Engineer: The target is a DUF952 domain-containing protein from an Armatimonadota bacterium: MESLYHITTGRDWEAAVASDTPYTLSTLGKTLDEVGFIHCSFAGQVARIANHFYRDQTGLVLLTIDPARLQSPVKVESVAGTDEQFPHLYGPLHPEAVVSCQEFAPGPDGVFTFGVRSES

The starting nanobody, numbered sequentially: QVKLQESGGGLVQPGESLTLSCAVSVRIAIFSPMGWYRQAPGKQREMVASIGIFDDAKYLDSVKGRFTVSRDNTKNTVKLQMNSLKPEDTAIYYCNAVERLRGGDYDYWGQGTQVTVSS

In silico complex, binder last:
């Protein structure tokens, strides 16, 4: 399975790392307990999710997750109102599964970008 | 608490337009779908317009081409532009939002706004 990605705040991620406890938030201020999963994205979905839902947020980080290091199952499924499928992590996110944490902010035009280096 | 509050209803003549707006007390990005239902006296509540997380919209056949639903995630609003109104559009219009929670989807409803199209 390819790398997974999760958008969160630096504050929320650092709190989990500092307390040496698993990360238990989902999206937009919801918790794992409230939703039942942590919302994640594949690489090609990151920018679109950010631009639709996170444009008014600051202090964001993008977590890169190695699915081989996860301790909970990932289900690839859709939510109501769309046919697009997303990876949902059904359990806490442990820090050892996160291989990168990078600041994530829109460019000067207010638009988020993300992707692998393109070959021309 | 999630609260949905409709506005923009009223009394209009046939052929006129109204814009309904739904203000939501939380970020609407967590909802999919959102939309508008209506209920006329003596009838069951029916879906009028539905809009998903990427602004993909669906409409009741009798309103296609006349009504347009939109959402603005930064303003936490959903709107219904109603053009070419007809007497049969007379109803209470309700804003609806669906949230995925543990155990399933949960529906939130506004209190409704009356739309009356007279002759």
């Amino acid at each position: 399975m390819e790398s997974l990605y999760h958008i969160t705040t630096g504050r929320d991620w650092e709190a989990a790392v500092a307390s040496d406890t698993p990360y238990t938030l989902s999206t937009l201020g919801k918790t794992l307990d409230e939703v039942g999963f942590i919302h994640c994205s594949f690489a090609g979905q990151v920018a679109r999710i950010a631009n639709h839902f996170y444009r008014d947020q600051t202090g964001l980080v993008l977590l890169t997750i190695d699915p081989a290091r996860l301790q909970s199952p990932v289900k690839v499924e859709s939510v109501a109102g769309t046919d697009e499928q997303f990876p949902h992590l059904y359990g806490p996110l442990h820090p050892e599964a996160v291989v990168s944490c990078q600041e994530f902010a829109p460019g000067p035009d207010g638009v988020f970008t993300f992707g692998v280096r393109s070959e021309s | 608490q999630v609260k949905l509050q409709e506005s923009g209803g009223g009394l209009v003549q046939p052929g006129e337009s109204l814009t309904l707006s739904c203000a939501v007390s939380v970020r609407i990005a967590i909802f999919s779908p959102m939309g508008w239902y209506r209920q006329a006296p003596g009838k069951q509540r029916e879906m009028v317009a539905s809009i998903g997380i990427f602004d993909d919209a669906k409409y009741l056949d009798s309103v296609k081409g006349r009504f347009t639903v939109s959402r603005d995630n930064t303003k936490n609003t959903v709107k219904l532009q109603m053009n070419s109104l007809k007497p049969e559009d007379t109803a209470i219009y309700y804003c609806n939002a669906v949230e995925r929670l543990r155990g399933g989807d949960y529906d939130y409803w506004g209190q409704g706004t009356q739309v009356t199209v007279s002759s």

Analyst: All structures and binding effects here are computed, not measured.

Engineer: The first trial is P33R, in CDR1, where proline rests on target A80 and G81. How well does this binder bind?

Analyst: Probably far less well, with no reliable pose. A long, charged side chain may not suit that small, uncharged patch. The start remains the reference.

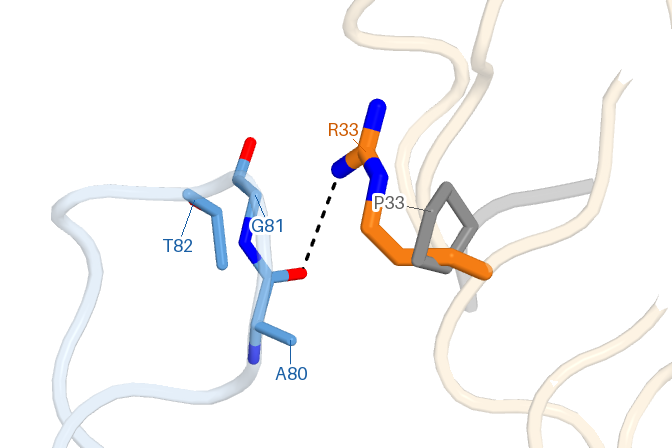
P33R beside target A80, G81 and T82, with the old side chain gray, the new orange and target residues blue. Dashes in these pictures mark polar contacts in a single prediction; the text goes by what most predictions agree on, which may be fewer bonds.

Engineer: A29N replaces a CDR1 alanine lying against target F53. Does it tighten or loosen the modelled complex?

Analyst: It tightens it and becomes the reference. N29 only grazes target T27, K30 and V35, but binder I30 now meets target T27 and F53, and binder F31 reaches T27. The gain may come from resettling the loop.

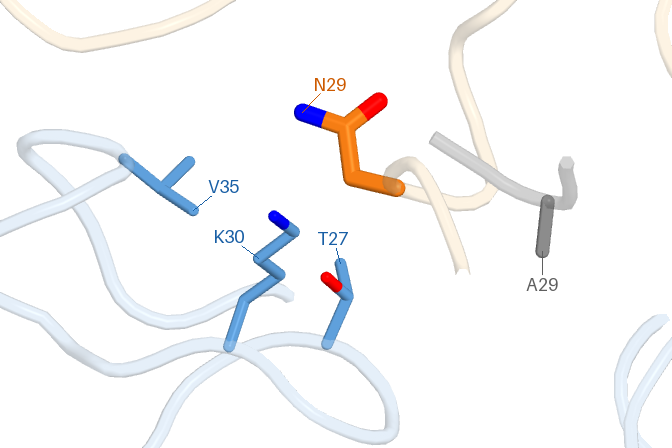
A29N near target T27, K30 and V35, with the old binder overlaid on the new pose.

Engineer: P33V comes with G52R in CDR2. The proline meets target A80 and G81, and the glycine skims G81. Can this variant out-bind the reference?

Analyst: No, it is predicted to fall far short, without a credible pose. Both edits change the surface facing the same target loop, and either could be responsible.

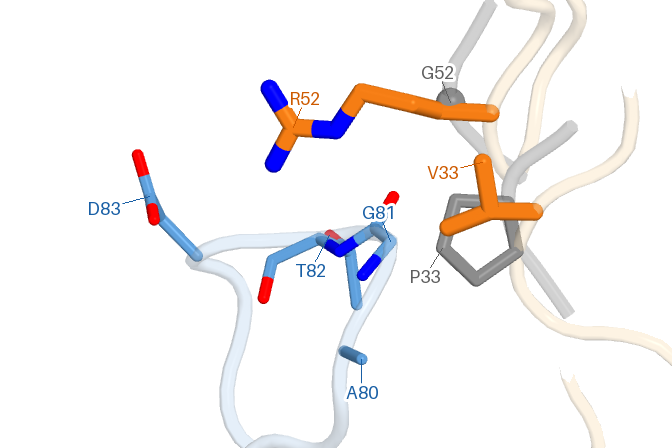
P33V and G52R beside target A80, G81, T82 and D83.

Engineer: Binder D56 hardly contacts target G81, and L101, in CDR3, brushes target E34 and V35. Do D56T and L101Y do anything to binding?

Analyst: Yes, they weaken predicted binding. Their own contacts stay marginal, but binder R100 loses its salt bridge to target E77, and binder R102 its backbone hydrogen bond to V35. Tyrosine may displace CDR3, though it isn't tested alone.

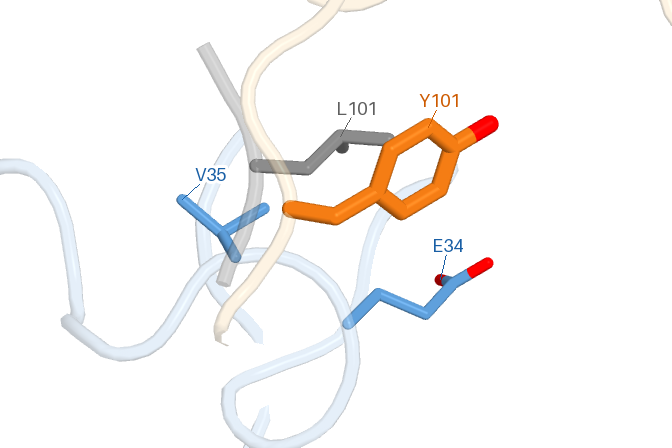
L101Y beside target E34 and V35.

Engineer: Binder I30 sits against target T27 and F53, and L101 is near E34 and V35. How well does I30V with L101E bind?

Analyst: Probably much less well, and no dependable pose emerges. Valine may leave a gap, or glutamate may repel target E34.

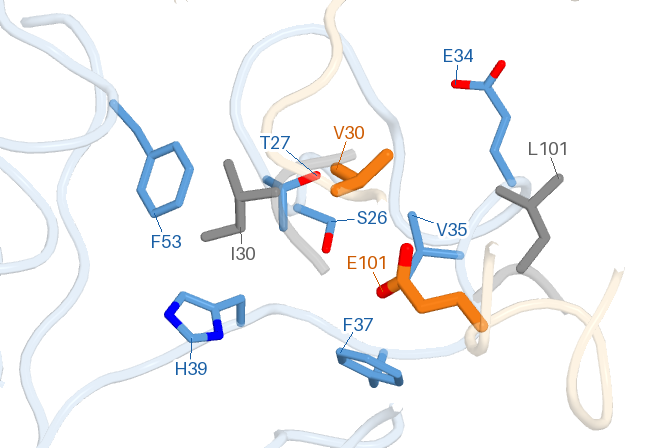
I30V and L101E near target T27, E34, V35 and F53, with the variant overlaid on the earlier design's pose.

Engineer: N29Q lengthens the side chain grazing target T27, K30 and V35. Is the modelled complex tighter or looser?

Analyst: Looser. Q29 lies against target L28 and F53, and the contacts that binder I30 and F31 gained with asparagine disappear. Since alanine also does worse, asparagine's particular shape seems to matter for seating the loop.

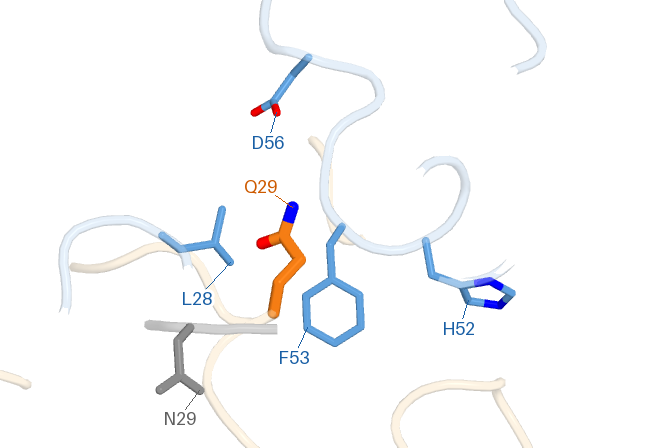
N29Q near target L28, H52, F53 and D56, with the old binder overlaid on the new pose.

Engineer: Binder I53 touches target T82. Binder R102 forms a salt bridge with target D33, touches G36 and hydrogen-bonds to the D33–V35 backbone. Can I53H with R102Y beat the reference?

Analyst: No, predicted binding is far worse, with no convincing pose. Losing a positive charge beside an acidic stretch is a plausible cause, but histidine could contribute.

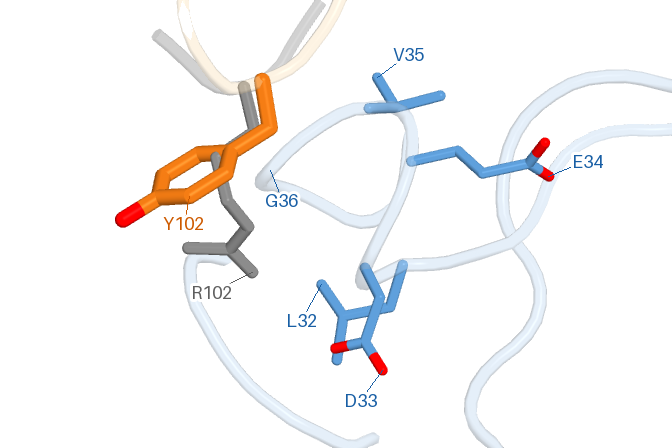
R102Y beside target L32 through G36.

Engineer: R102S replaces that same arginine, and N29E the asparagine near target T27, K30 and V35. Do they affect binding?

Analyst: Yes, they weaken it greatly in the prediction, again leaving no trustworthy pose. Serine lacks arginine's reach and charge, while glutamate shares the length of the unfavorable glutamine. Either might explain it.

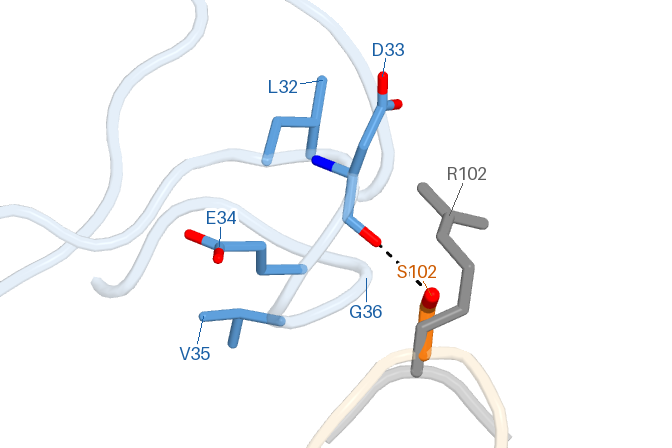
R102S beside target L32 through G36.

Engineer: Binder F31 contacts target T27, H39, V79 and F86, while binder F54 contacts R48, I49, H52 and F86. After F31S and F54L, how is binding?

Analyst: Probably about the same, so the reference stands. Leucine keeps those partners, while serine keeps only V79. Binder I30 gains target I49, and binder D55 hydrogen-bonds to H52, perhaps compensating.

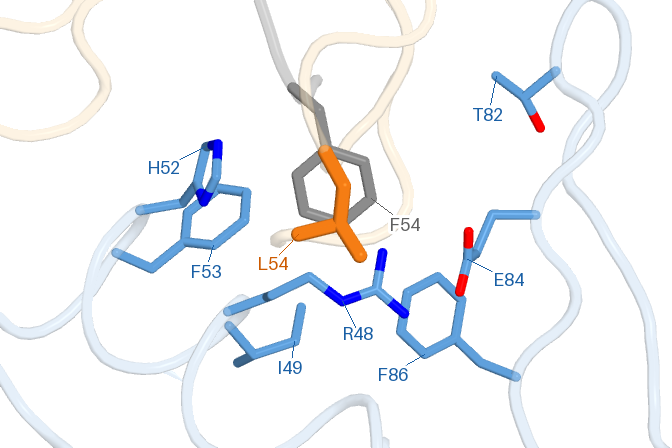
F54L among target R48, I49, H52 and F86.

Engineer: Binder R27 touches target L28 and pairs with target D56, and binder I53 touches T82. Do R27K and I53D tighten or loosen the modelled complex?

Analyst: They loosen it. Lysine preserves both contacts, while D53 meets target F53 and hydrogen-bonds through its backbone to H52. Binder R102 loses its salt bridge. Placing a charge against an aromatic ring may be costly, though neither edit is isolated.

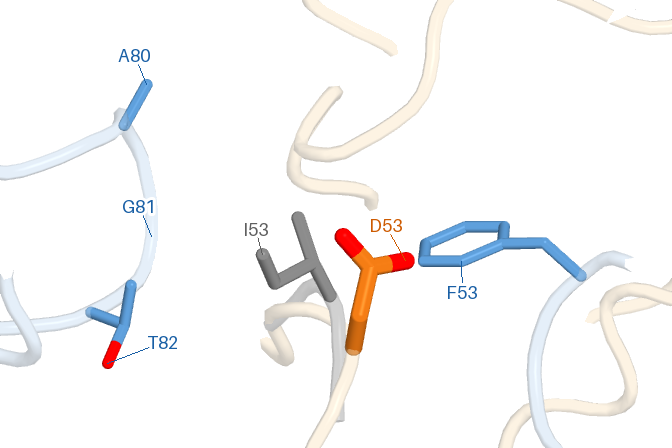
I53D near target F53, A80, G81 and T82.

Engineer: G52S changes the glycine skimming target G81, and R102L the arginine gripping target D33 through G36. Can they outdo the reference?

Analyst: No, they are predicted to fall short. Serine still just skims G81. Leucine retains G36 and the backbone bond to E34, but loses D33 and V35. Every R102 replacement so far accompanies a setback, which suggests arginine matters, although each has a companion edit.

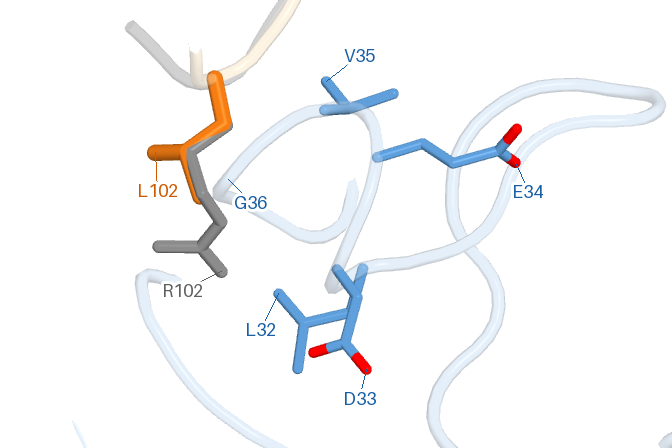
R102L beside target L32 through G36.

Engineer: Binder I28 scarcely reaches target K30, and binder F31 contacts T27, H39, V79 and F86. Do I28L and F31S change binding?

Analyst: Yes, they strengthen predicted binding, and both enter the reference. The leucine stays peripheral and serine keeps only V79, but binder I30 gains target I49 and Y54. Removing the ring may let I30 settle deeper, though F31S only tied when paired with F54L. Binder R102 loses its salt bridge here, so that bond appears dispensable.

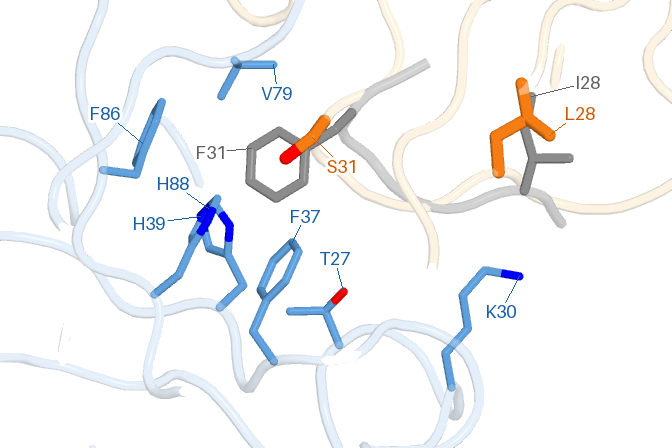
F31S and I28L near target T27, K30, H39, V79 and F86.

Engineer: Binder G52 now has no stable contact, while binder F54 meets target R48, I49, H52, E84 and F86. How well does G52Y with F54Y bind?

Analyst: Probably about as well, so neither is kept. Y54 retains only target H52, while Y52 reaches target F53, T82 and F86. One ring seems to make up for the other's retreat.

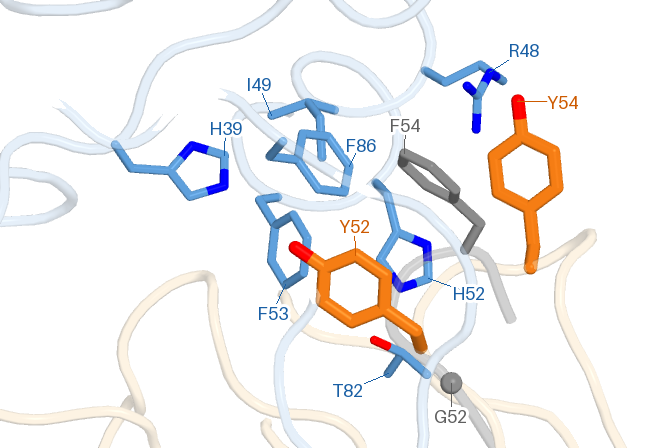
F54Y and G52Y among target R48, I49, H52, F53, T82 and F86.

Engineer: F54T replaces that same phenylalanine, and D55Y an aspartate touching target H52. Is the modelled complex tighter or looser?

Analyst: Much looser. Y55 still touches H52. T54 hydrogen-bonds to target E84 and keeps F86, but abandons R48, I49 and H52. Threonine is probably too small and polar for this site, although D55Y may share the blame.

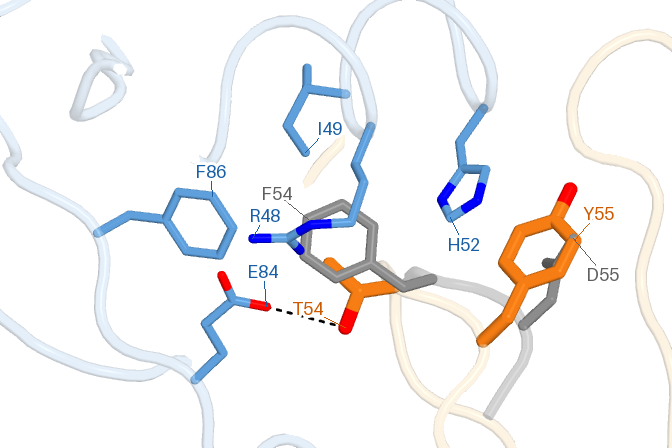
F54T and D55Y near target R48, I49, H52, E84 and F86.

Engineer: Can F54L alone, at that site between target R48, I49, H52, E84 and F86, out-bind the reference?

Analyst: No, it ties in the prediction and isn't kept. Leucine holds all those partners except E84, suggesting that nonpolar bulk matters more than aromaticity.

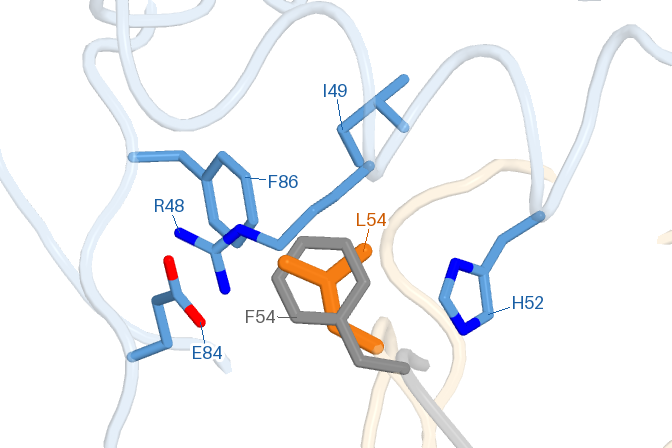
F54L among target R48, I49, H52, E84 and F86.

Engineer: Binder L101 now rests on target V35. Does L101G do anything to binding?

Analyst: Yes, it is expected to weaken it. Glycine only brushes target E34 and V35, and binder R102 loses G36. Leucine probably supplies a modest hydrophobic contact and steadies the loop.

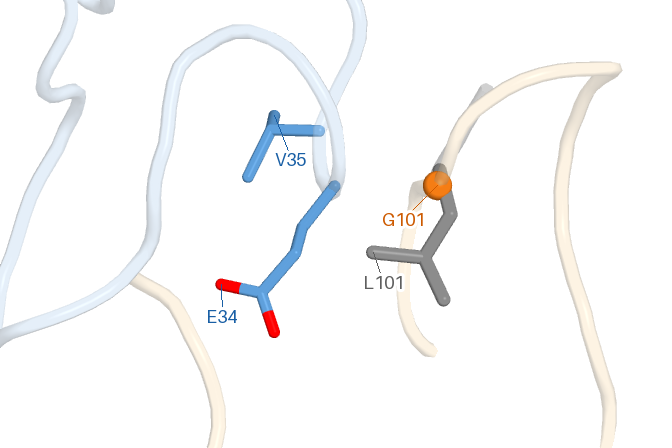
L101G beside target E34 and V35.

Engineer: Binder P33 now just grazes target A80, while binder R100 lies on F37 and forms a salt bridge with E77. How well does P33Y with R100H bind?

Analyst: Probably about as well, leaving the reference unchanged. Y33 contacts target V79 and T82, so bulk alone is unlikely to explain P33R. H100 keeps F37, adds V79 and hydrogen-bonds to target E77 and Y90, perhaps making up for the salt bridge.

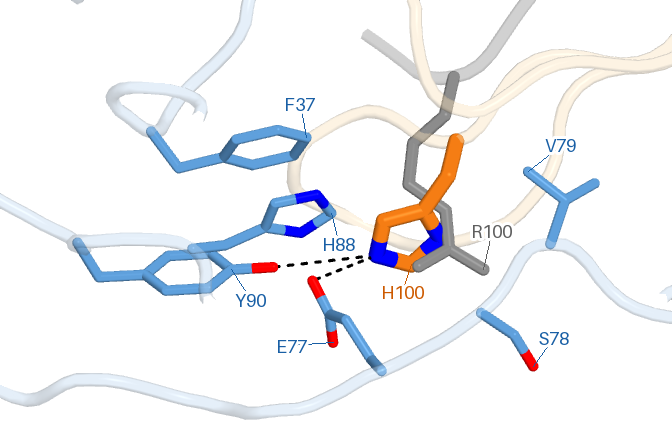
R100H among target F37, E77, S78, V79, H88 and Y90.

Engineer: P33A replaces that proline by target A80, and I53P an isoleucine contacting target F53 and F86. Do they tighten or loosen the modelled complex?

Analyst: They tighten it greatly and become the reference. A33 meets target G81, and P53 adds T82 and E84 to the old contacts. Binder I30 gains target L28 and F86, and binder S31 hydrogen-bonds to H39. Proline may brace CDR2 while alanine frees CDR1, but their effects can't be separated.

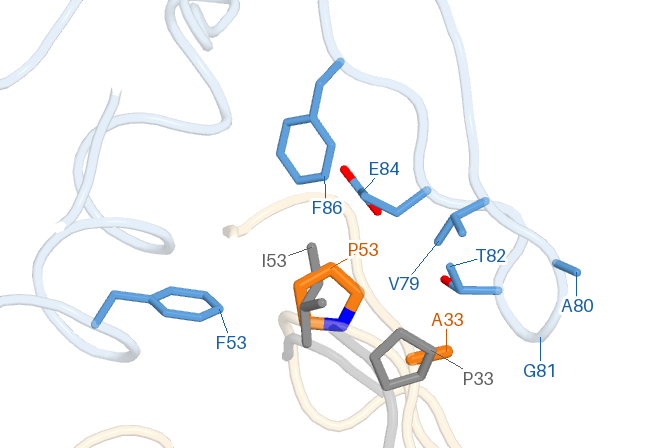
I53P and P33A near target F53, G81, T82, E84 and F86.

Engineer: Which design is best overall?

Analyst: That one, carrying I28L, A29N, F31S, P33A and I53P. It has a confidently modelled interface and is predicted to bind far better than the start: QVKLQESGGGLVQPGESLTLSCAVSVRLNISSAMGWYRQAPGKQREMVASIGPFDDAKYLDSVKGRFTVSRDNTKNTVKLQMNSLKPEDTAIYYCNAVERLRGGDYDYWGQGTQVTVSS

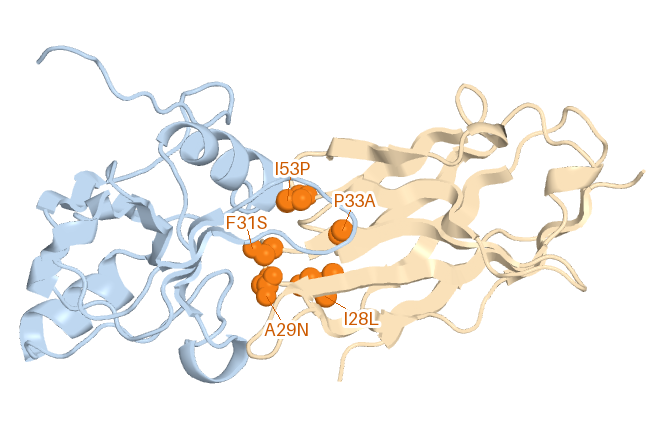
The final complex, with the target pale blue, the binder pale orange and changed side chains as orange spheres.

Engineer: What does this target want from a binder?

Analyst: The predictions favor nonpolar side chains against target I49, F53 and F86: isoleucine at binder position 30, proline at 53, and phenylalanine or leucine at 54. Around these, they favor asparagine at 29 and, in the combinations tried, leucine at 28, serine at 31 and alanine at 33.

At the acidic edges, the best design has binder R27 facing target D56, R100 facing E77, and R102 bonding to the backbone at D33 and V35, with binder L101 resting on V35.

The predictions disfavor arginine at binder position 33, glutamine at 29 and glycine at 101. With less certainty, because the edits are paired, they also disfavor replacing R102, putting threonine at 54, or adding acids at 29, 53 or 101.